# Fitting a minibinder to cellular retinoic acid binding protein 2

Let's begin with the surface our binder covers. On cellular retinoic acid binding protein 2, a carrier of retinoic acid inside cells, it spans a largely hydrophobic helical region, the neighboring strands and several loops, with charged side chains scattered among them. Every structure and binding outcome here is computed rather than measured.

Here is the target: MNPGWSGESFLLELSSNINCLRLVPGVNVMLRKIAVAAASKPAVEIKQDGESFYIKTSTTVRTTEINFKIGEEFEEQTVDGRPCKSLARWESDNKMVCDQRLLKGEGPKTGWTREMTNDGELILTMMADNVVCTRIYVRE

And here is our 65-residue starting binder: EEEVDIDVDFTPEELEFLAKKFKENPDIYRIAFIALQMLGVDEFPNEEEFRRFMRRKLRKYLEKQ

Computed backbone of the complex, before any changes:
């Protein structure tokens, strides 16, 4: 039985994995240095009710909230802040995959996955064209 | 408009390399901005503020090119 996704506080692991293999190494070093120096400390809260999810992500500068049901389109923003339609579906018992399409204009192809591990860690993978980054959140 | 400033320490070798890469391919600003958003860095409200930040950090090295 899946133990559920709900949690009042998931904190970003400081050693976040960066899988931006399509960027040259010098640019990747820059990205890591900026991320370490930045004051942002993303935190996540999840409430699950069956196939319905509320996910709140907070940083020092902003808070975002999404509400969705698996299999039903919902509105959110892409990783670069553009309005989109999202559709999450189960890939396995513990992993959902979300495809996105822009409401207006053109831009990189985006999407995300969220996976809850047996140890209660939340793995968020985000994609924008061929750039892929993974965040791992642990329960407080 | 507020100026975004993050106290990050780049070596001179890193600054020279970055100045060359951003000048050769300005699309790297967009890609790097997207990657920063993915890493949870949200101090830059848009790509233009990230570009301004990088240009300030690289100013001396861009002028040498």
């Amino acid at each position: 039985m899946n133990p559920g996704w709900s949690g009042e506080s998931f904190l970003l692991e400081l050693s976040s994995n960066i899988n931006c293999l399509r960027l040259v190494p010098g640019v990747n070093v820059m990205l890591r240095k900026i991320a370490v120096a930045a004051a942002s400390k993303p935190a996540v809260e999840i409430k699950q009710d069956g196939e319905s999810f509320y996910i709140k992500t907070s940083t020092t500068v902003r808070t975002t909230e999404i509400n969705f049901k698996i299999g039903e389109e919902f509105e959110e923003q892409t990783v670069d802040g553009r309005p989109c339609k999202s559709l999450a579906r189960w890939e396995s018992d513990n992993k959902m995959v979300c495809d996105q399409r822009l409401l207006k204009g053109e831009g990189p192809k985006t999407g995300w996955t969220r996976e809850m591990t047996n140890d209660g860690e939340l793995i968020l993978t985000m994609m924008a064209d061929n750039v892929v980054c993974t965040r791992i959140y642990v329960r407080e | 408009e507020e100026e975004v400033d993050i106290d990050v320490d780049f070596t001179p070798e890193e600054l020279e390399f970055l100045a060359k890469k951003f000048k050769e391919n300005p699309d790297i600003y967009r890609i790097a901005f997207i990657a920063l958003q993915m890493l949870g860095v949200d101090e830059f409200p848009n790509e233009e503020e990230f570009r301004r930040f990088m240009r300030r950090k690289l100013r001396k090295y861009l002028e040498k090119q």

The binder's opening loop and first helix lie along the target's helices, where binder F10 meets target M30, K33 and I34, and binder E14 forms a salt bridge with K33. From the binder's second helix, M38 reaches the target's strands. In the following loop, binder D42 pairs with target R62.

We compare each variant with the best design so far, which we call the parent sequence.

## 1. D9Y/M38F

D9Y/M38F is predicted to diminish binding. Binder position 9 keeps its backbone hydrogen bond to target K33. At 38, phenylalanine still meets target M126, V131 and C133, but gives up V79, A128 and the backbone hydrogen bond to R135. The binder's salt bridge to R62 also goes. A rigid ring may fit here less well than flexible methionine, though we cannot separate the swaps. We keep the parent sequence.

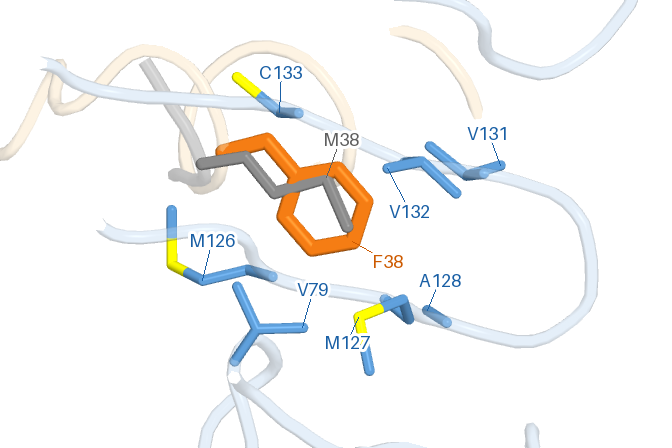
Here is M38F, old side chain in gray and new in orange, with target residues including V79, M126, V131 and C133 in blue. In every panel, a dashed line is a polar contact in that particular model; the description keeps to bonds found in a majority of the models.

## 2. L18H/L39S

With L18H/L39S, predicted binding stays about level, and neither swap is kept. Histidine retains the leucine's contacts with target V27 and M30. Serine at 39 leaves target I18, L31 and A35 for N17 and L21, making a backbone hydrogen bond with N17. Perhaps the new contacts offset the lost hydrophobic ones.

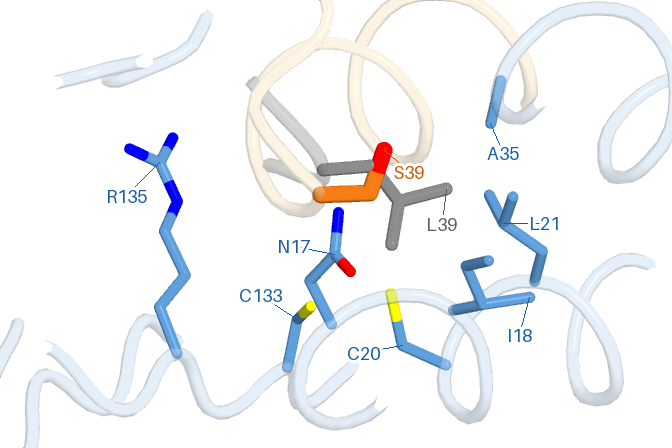
L39S appears among target N17, I18, L21 and A35.

## 3. I34H/E43N

The pair I34H/E43N diminishes predicted binding, so the parent sequence stands. Binder position 34 only grazes the target before and after. Asparagine at 43 loses the glutamate's hydrogen bonds to target A39 and S40, and neighboring binder D42 loses its salt bridge to R62. The cost could come from this loop or from the histidine itself.

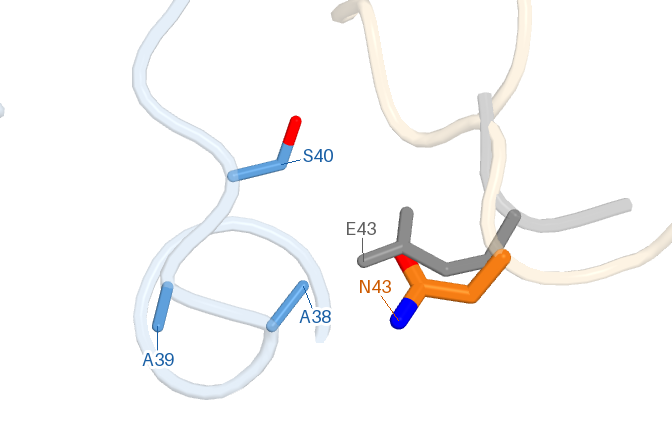
E43N sits beside target A38, A39 and S40.

## 4. V8Y/L36N/D42N

Together, V8Y/L36N/D42N are expected to diminish binding, and we set them aside. Tyrosine at 8 trades target K33 for A37. Asparagine at 36 keeps target L31 but loses target I34, and puts a polar amide against a greasy surface. At 42, the neutral amide gives up the salt bridge to target R62 and the hydrogen bond to T59. Any of these swaps could contribute.

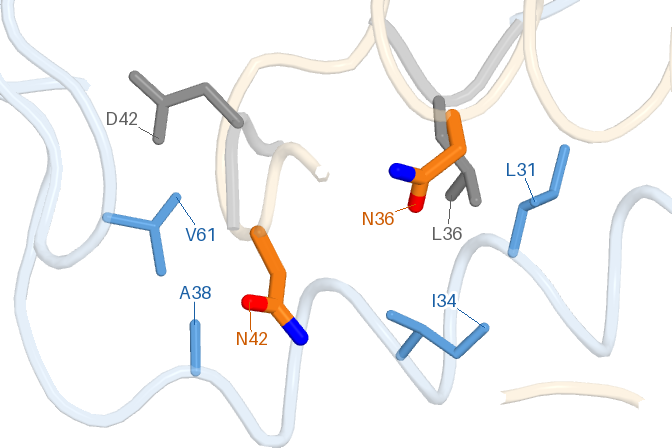
D42N and L36N are shown near target L31, I34, A38 and V61, with the old binder overlaid on the new pose.

## 5. Q37R

Q37R is predicted to boost binding, and this variant becomes the parent sequence. Arginine preserves the backbone hydrogen bond to target R135 and adds a hydrogen bond to the backbone of target V79. Notice that it also brings a positive charge close to target R62. The reach and hydrogen bonding of the longer side chain seem to outweigh that repulsion.

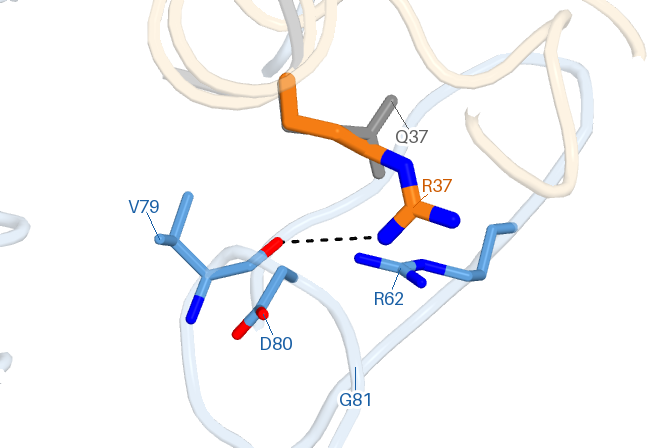
Around Q37R we see target R62, V79, D80 and G81.

## 6. A32Q/L36F/F44N

A32Q/L36F/F44N sharply diminishes predicted binding and is dropped. In the parent sequence, L36 rests against target L31 and I34, while binder A32 and F44 skim the same helical surface. The variant cannot be placed reliably, so we have no new contacts to read. Crowding at 32 and 36 is one possibility, and a binder fold weakened by losing F44 is another.

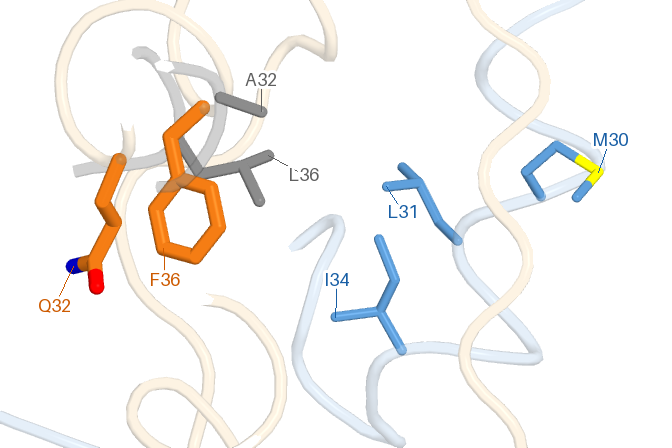
L36F and A32Q appear with target M30, L31 and I34.

## 7. D42E

For D42E, the prediction is essentially unchanged binding. The longer acid keeps the salt bridge to target R62, while a backbone hydrogen bond with target S40 replaces the hydrogen bond to T59. Charge may matter more here than exact length. The parent sequence keeps its aspartate.

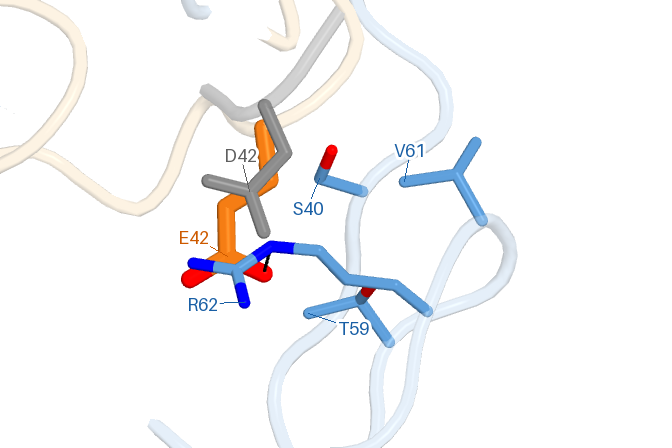
Target S40, T59, V61 and R62 surround D42E.

## 8. F17Y/A35I

F17Y/A35I is computed to boost binding, and both swaps enter the parent sequence. Alanine at 35 hardly reaches the target, whereas isoleucine settles against target I18, L31 and V131. Tyrosine at 17 leaves target V24, stays on G26 and hydrogen-bonds to the backbone of P25. Binder F33 also gains contact with target D80. Filling a hydrophobic gap and anchoring a hydroxyl could both help, but we cannot divide the credit.

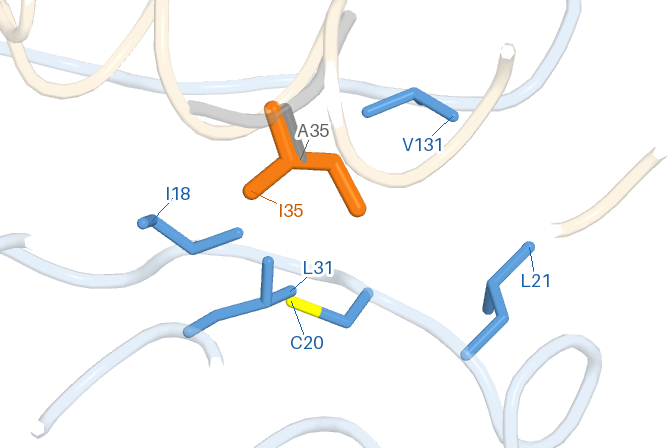
A35I is drawn with target I18, C20, L21, L31 and V131.

## 9. E14W

The single swap E14W is predicted to diminish binding greatly. Tryptophan lies against target V29 and K33, but cannot replace the glutamate's salt bridge to that lysine. Nearby, binder I6 loses target A37 and binder F10 loses target I34. The charge pair apparently offers something that bulk does not, and E14 stays.

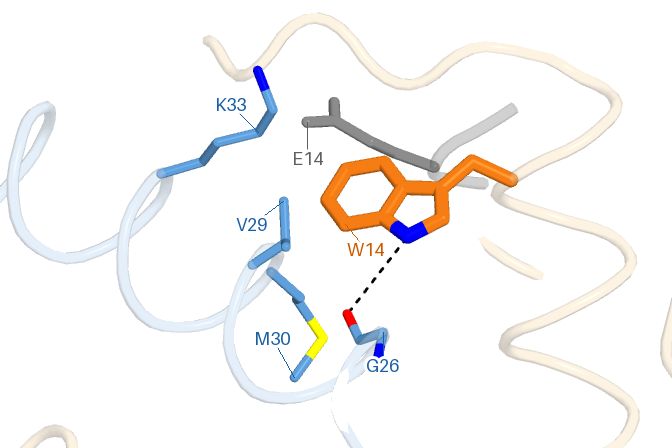
We see E14W beside target G26, V29, M30 and K33.

## 10. L18M

L18M makes little difference to predicted binding, so we retain leucine. Methionine holds on to target M30 and lets go of V27, while other contacts come and go elsewhere. Taken with the earlier histidine variant, this suggests that binder position 18 is fairly tolerant.

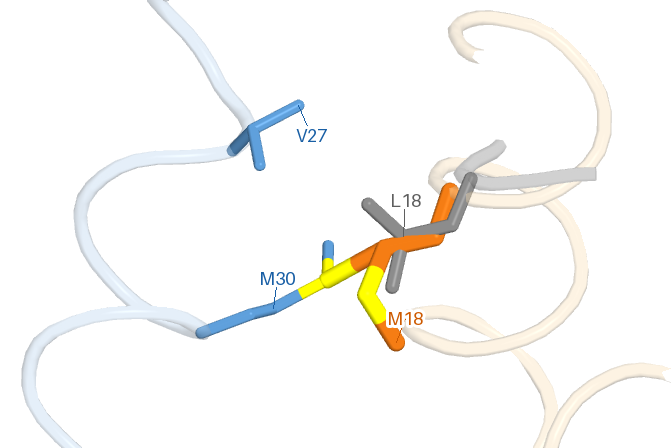
L18M is shown with target V27 and M30.

## 11. V8D

With V8D, modelled binding diminishes steeply, and the parent sequence is unchanged. Valine sits against target K33 and A37, whereas aspartate only brushes A37. Binder F10 also slips off target I34. You might expect an acid to pair with the lysine, but no salt bridge appears. This spot probably needs nonpolar contact, which the lysine's hydrocarbon stem can offer to valine.

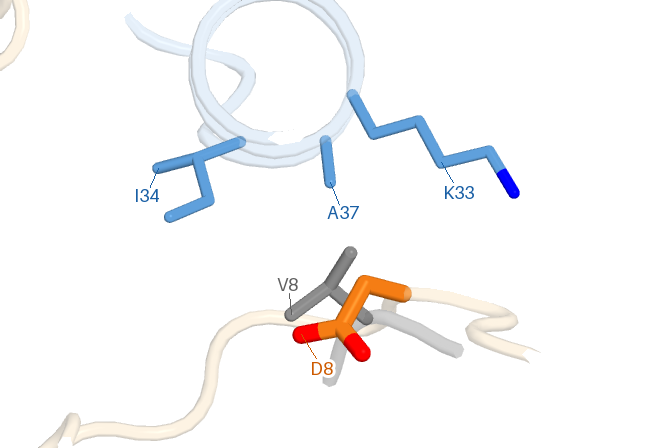
V8D lies alongside target K33, I34 and A37.

## 12. F10D/M38Q

F10D/M38Q is expected to diminish binding severely, and we discard it. No dependable bound arrangement emerges. In the parent sequence, F10 covers target M30, K33 and I34, while M38 nestles among target V79, M126, M127, A128, V131 and C133. Making both polar plausibly removes hydrophobic anchors from separate parts of the interface.

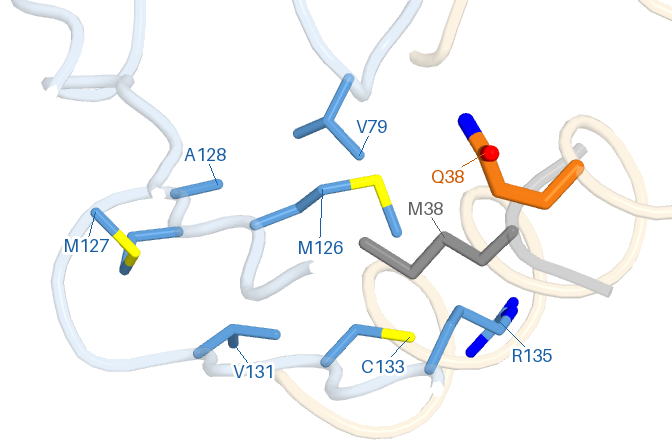
M38Q appears among target residues including V79, M126, C133 and R135.

## 13. K21L/A32R/M38L

For K21L/A32R/M38L, predicted binding is again greatly diminished, and nothing carries forward. The binder's placement is too uncertain to interpret. Beforehand, binder K21 has no lasting target contact, A32 sits at the edge of target M30 and L31, and M38 fills its site on the strands. Arginine may be too large at 32, or branched leucine may fit poorly at 38.

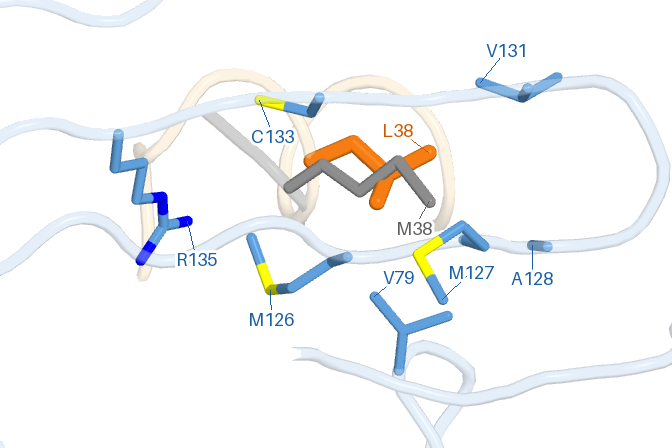
M38L is drawn with target residues including V79, M126, V131 and C133.

## 14. F33K

On its own, F33K is predicted to diminish binding substantially. Phenylalanine rests against target D80, but lysine finds no steady partner, despite its complementary charge. That lost contact hardly explains so large an effect, so the ring may also support the binder's own structure. We keep F33.

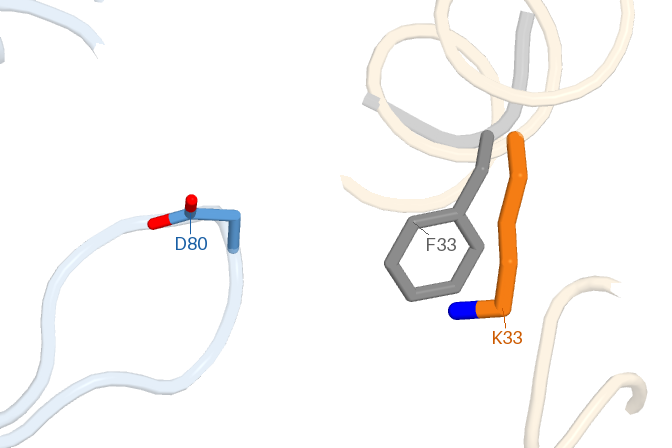
F33K is shown next to target D80.

## 15. Y17L/M38N/G40L

Y17L/M38N/G40L strongly diminishes computed binding and is left behind. There is no trustworthy model of this complex. The swaps remove the tyrosine that bonds to target P25, put a short amide in the methionine's hydrophobic site, and add bulk near target S40 and R135. Glycine may also allow a turn that leucine resists, but none of these explanations is tested alone.

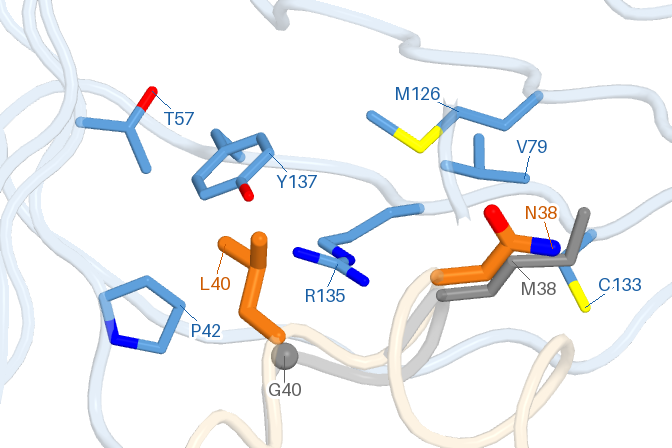
M38N and G40L appear with target residues including P42, T57, M126 and R135.

## 16. E43A

E43A leaves predicted binding about where it is, and we stay with the parent sequence. Alanine loses most of the glutamate's contact with target V61, while binder G40 gains hydrogen bonding to target S40 and binder V41 reaches A39. The loop seems able to manage without an acid at 43.

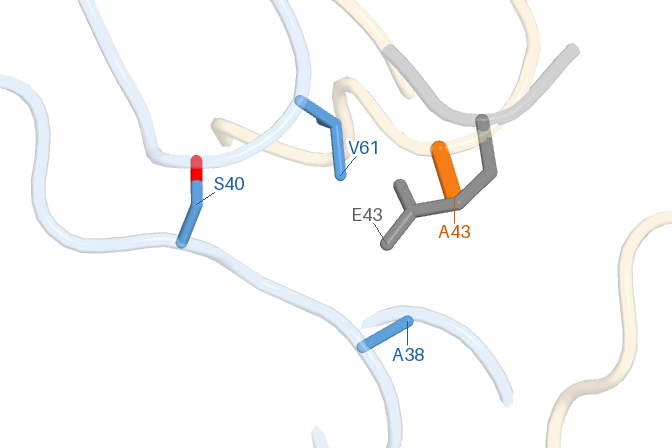
Near E43A are target A38, S40 and V61.

## 17. F10W/E14K

Combining F10W/E14K is predicted to diminish binding, so neither is adopted. Tryptophan keeps target M30 and I34 but loses K33. Lysine at 14 turns the salt bridge with K33 into a meeting of positive charges, and binder D9 loses its backbone hydrogen bond there too. This fits the idea that K33 wants an acidic partner, though the larger ring may share the cost.

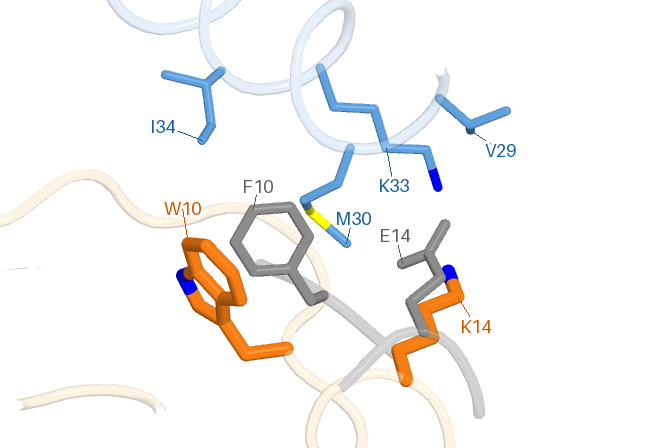
F10W and E14K are drawn with target V29, M30, K33 and I34.

## 18. R30K/D42E/E43V

R30K/D42E/E43V is predicted to boost binding, and all three swaps are kept. Binder position 30 gives up a faint contact with target P108, E42 maintains the salt bridge to R62, and V43 only skims A38 and V61. The gains lie next door: binder L39 meets target A35, binder V41 meets target I34, and the backbones of binder G40 and target S40 form a hydrogen bond. The loop may be better seated, but since D42E alone is neutral in an earlier parent sequence, the cause remains uncertain.

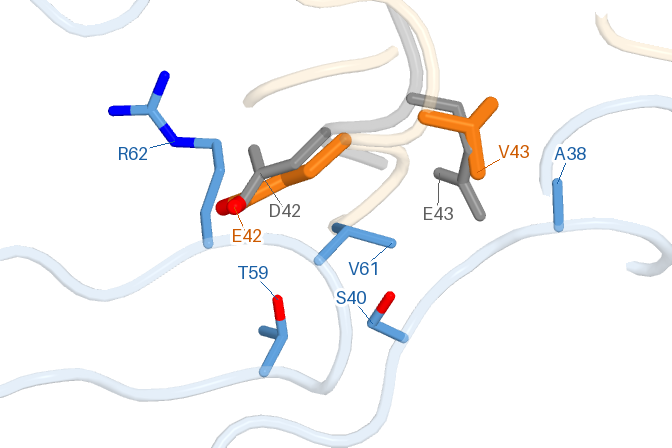
D42E and E43V appear with target A38, S40, T59, V61 and R62.

## What this target wants from a binder

Our best design carries F17Y/R30K/A35I/Q37R/D42E/E43V, which together are predicted to boost binding greatly over the start.

Here is its sequence: EEEVDIDVDFTPEELEYLAKKFKENPDIYKIAFIILRMLGVEVFPNEEEFRRFMRRKLRKYLEKQ

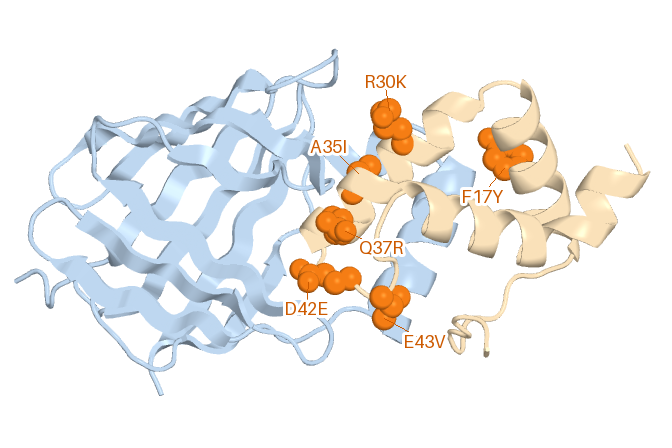
The whole final complex shows the target in pale blue and the binder in pale orange, with side chains that differ from the start as orange spheres.

So what do the predictions favor? First, they favor a fitted hydrophobic surface. Binder V8, F10 and L36 cover the target's helical face around M30, L31, K33 and I34. Binder I35 extends that coverage, and arrives together with Y17 beside target G26. Binder F33 rests against target D80, and flexible M38 lies against the strands. Every variant replacing M38 diminishes predicted binding, although each carries other swaps too.

Second, they favor well-placed polar partners: an acid at binder 14 for target K33, an acid at 42 for target R62, and arginine at 37 for the backbone of target V79. Glycine at 40 lets the loop lie close to target S40, or so the final model suggests. Binder positions 18 and 43, and perhaps 39, look more forgiving.

Finally, the predictions argue against aspartate at 8, lysine at 33 and loss of the acid at 14. More tentatively, they disfavor bulk at 32 and polar or larger side chains at 10, 36 and 38. On this surface, a nearby opposite charge is a poor reason to give up a nonpolar side chain that already fits.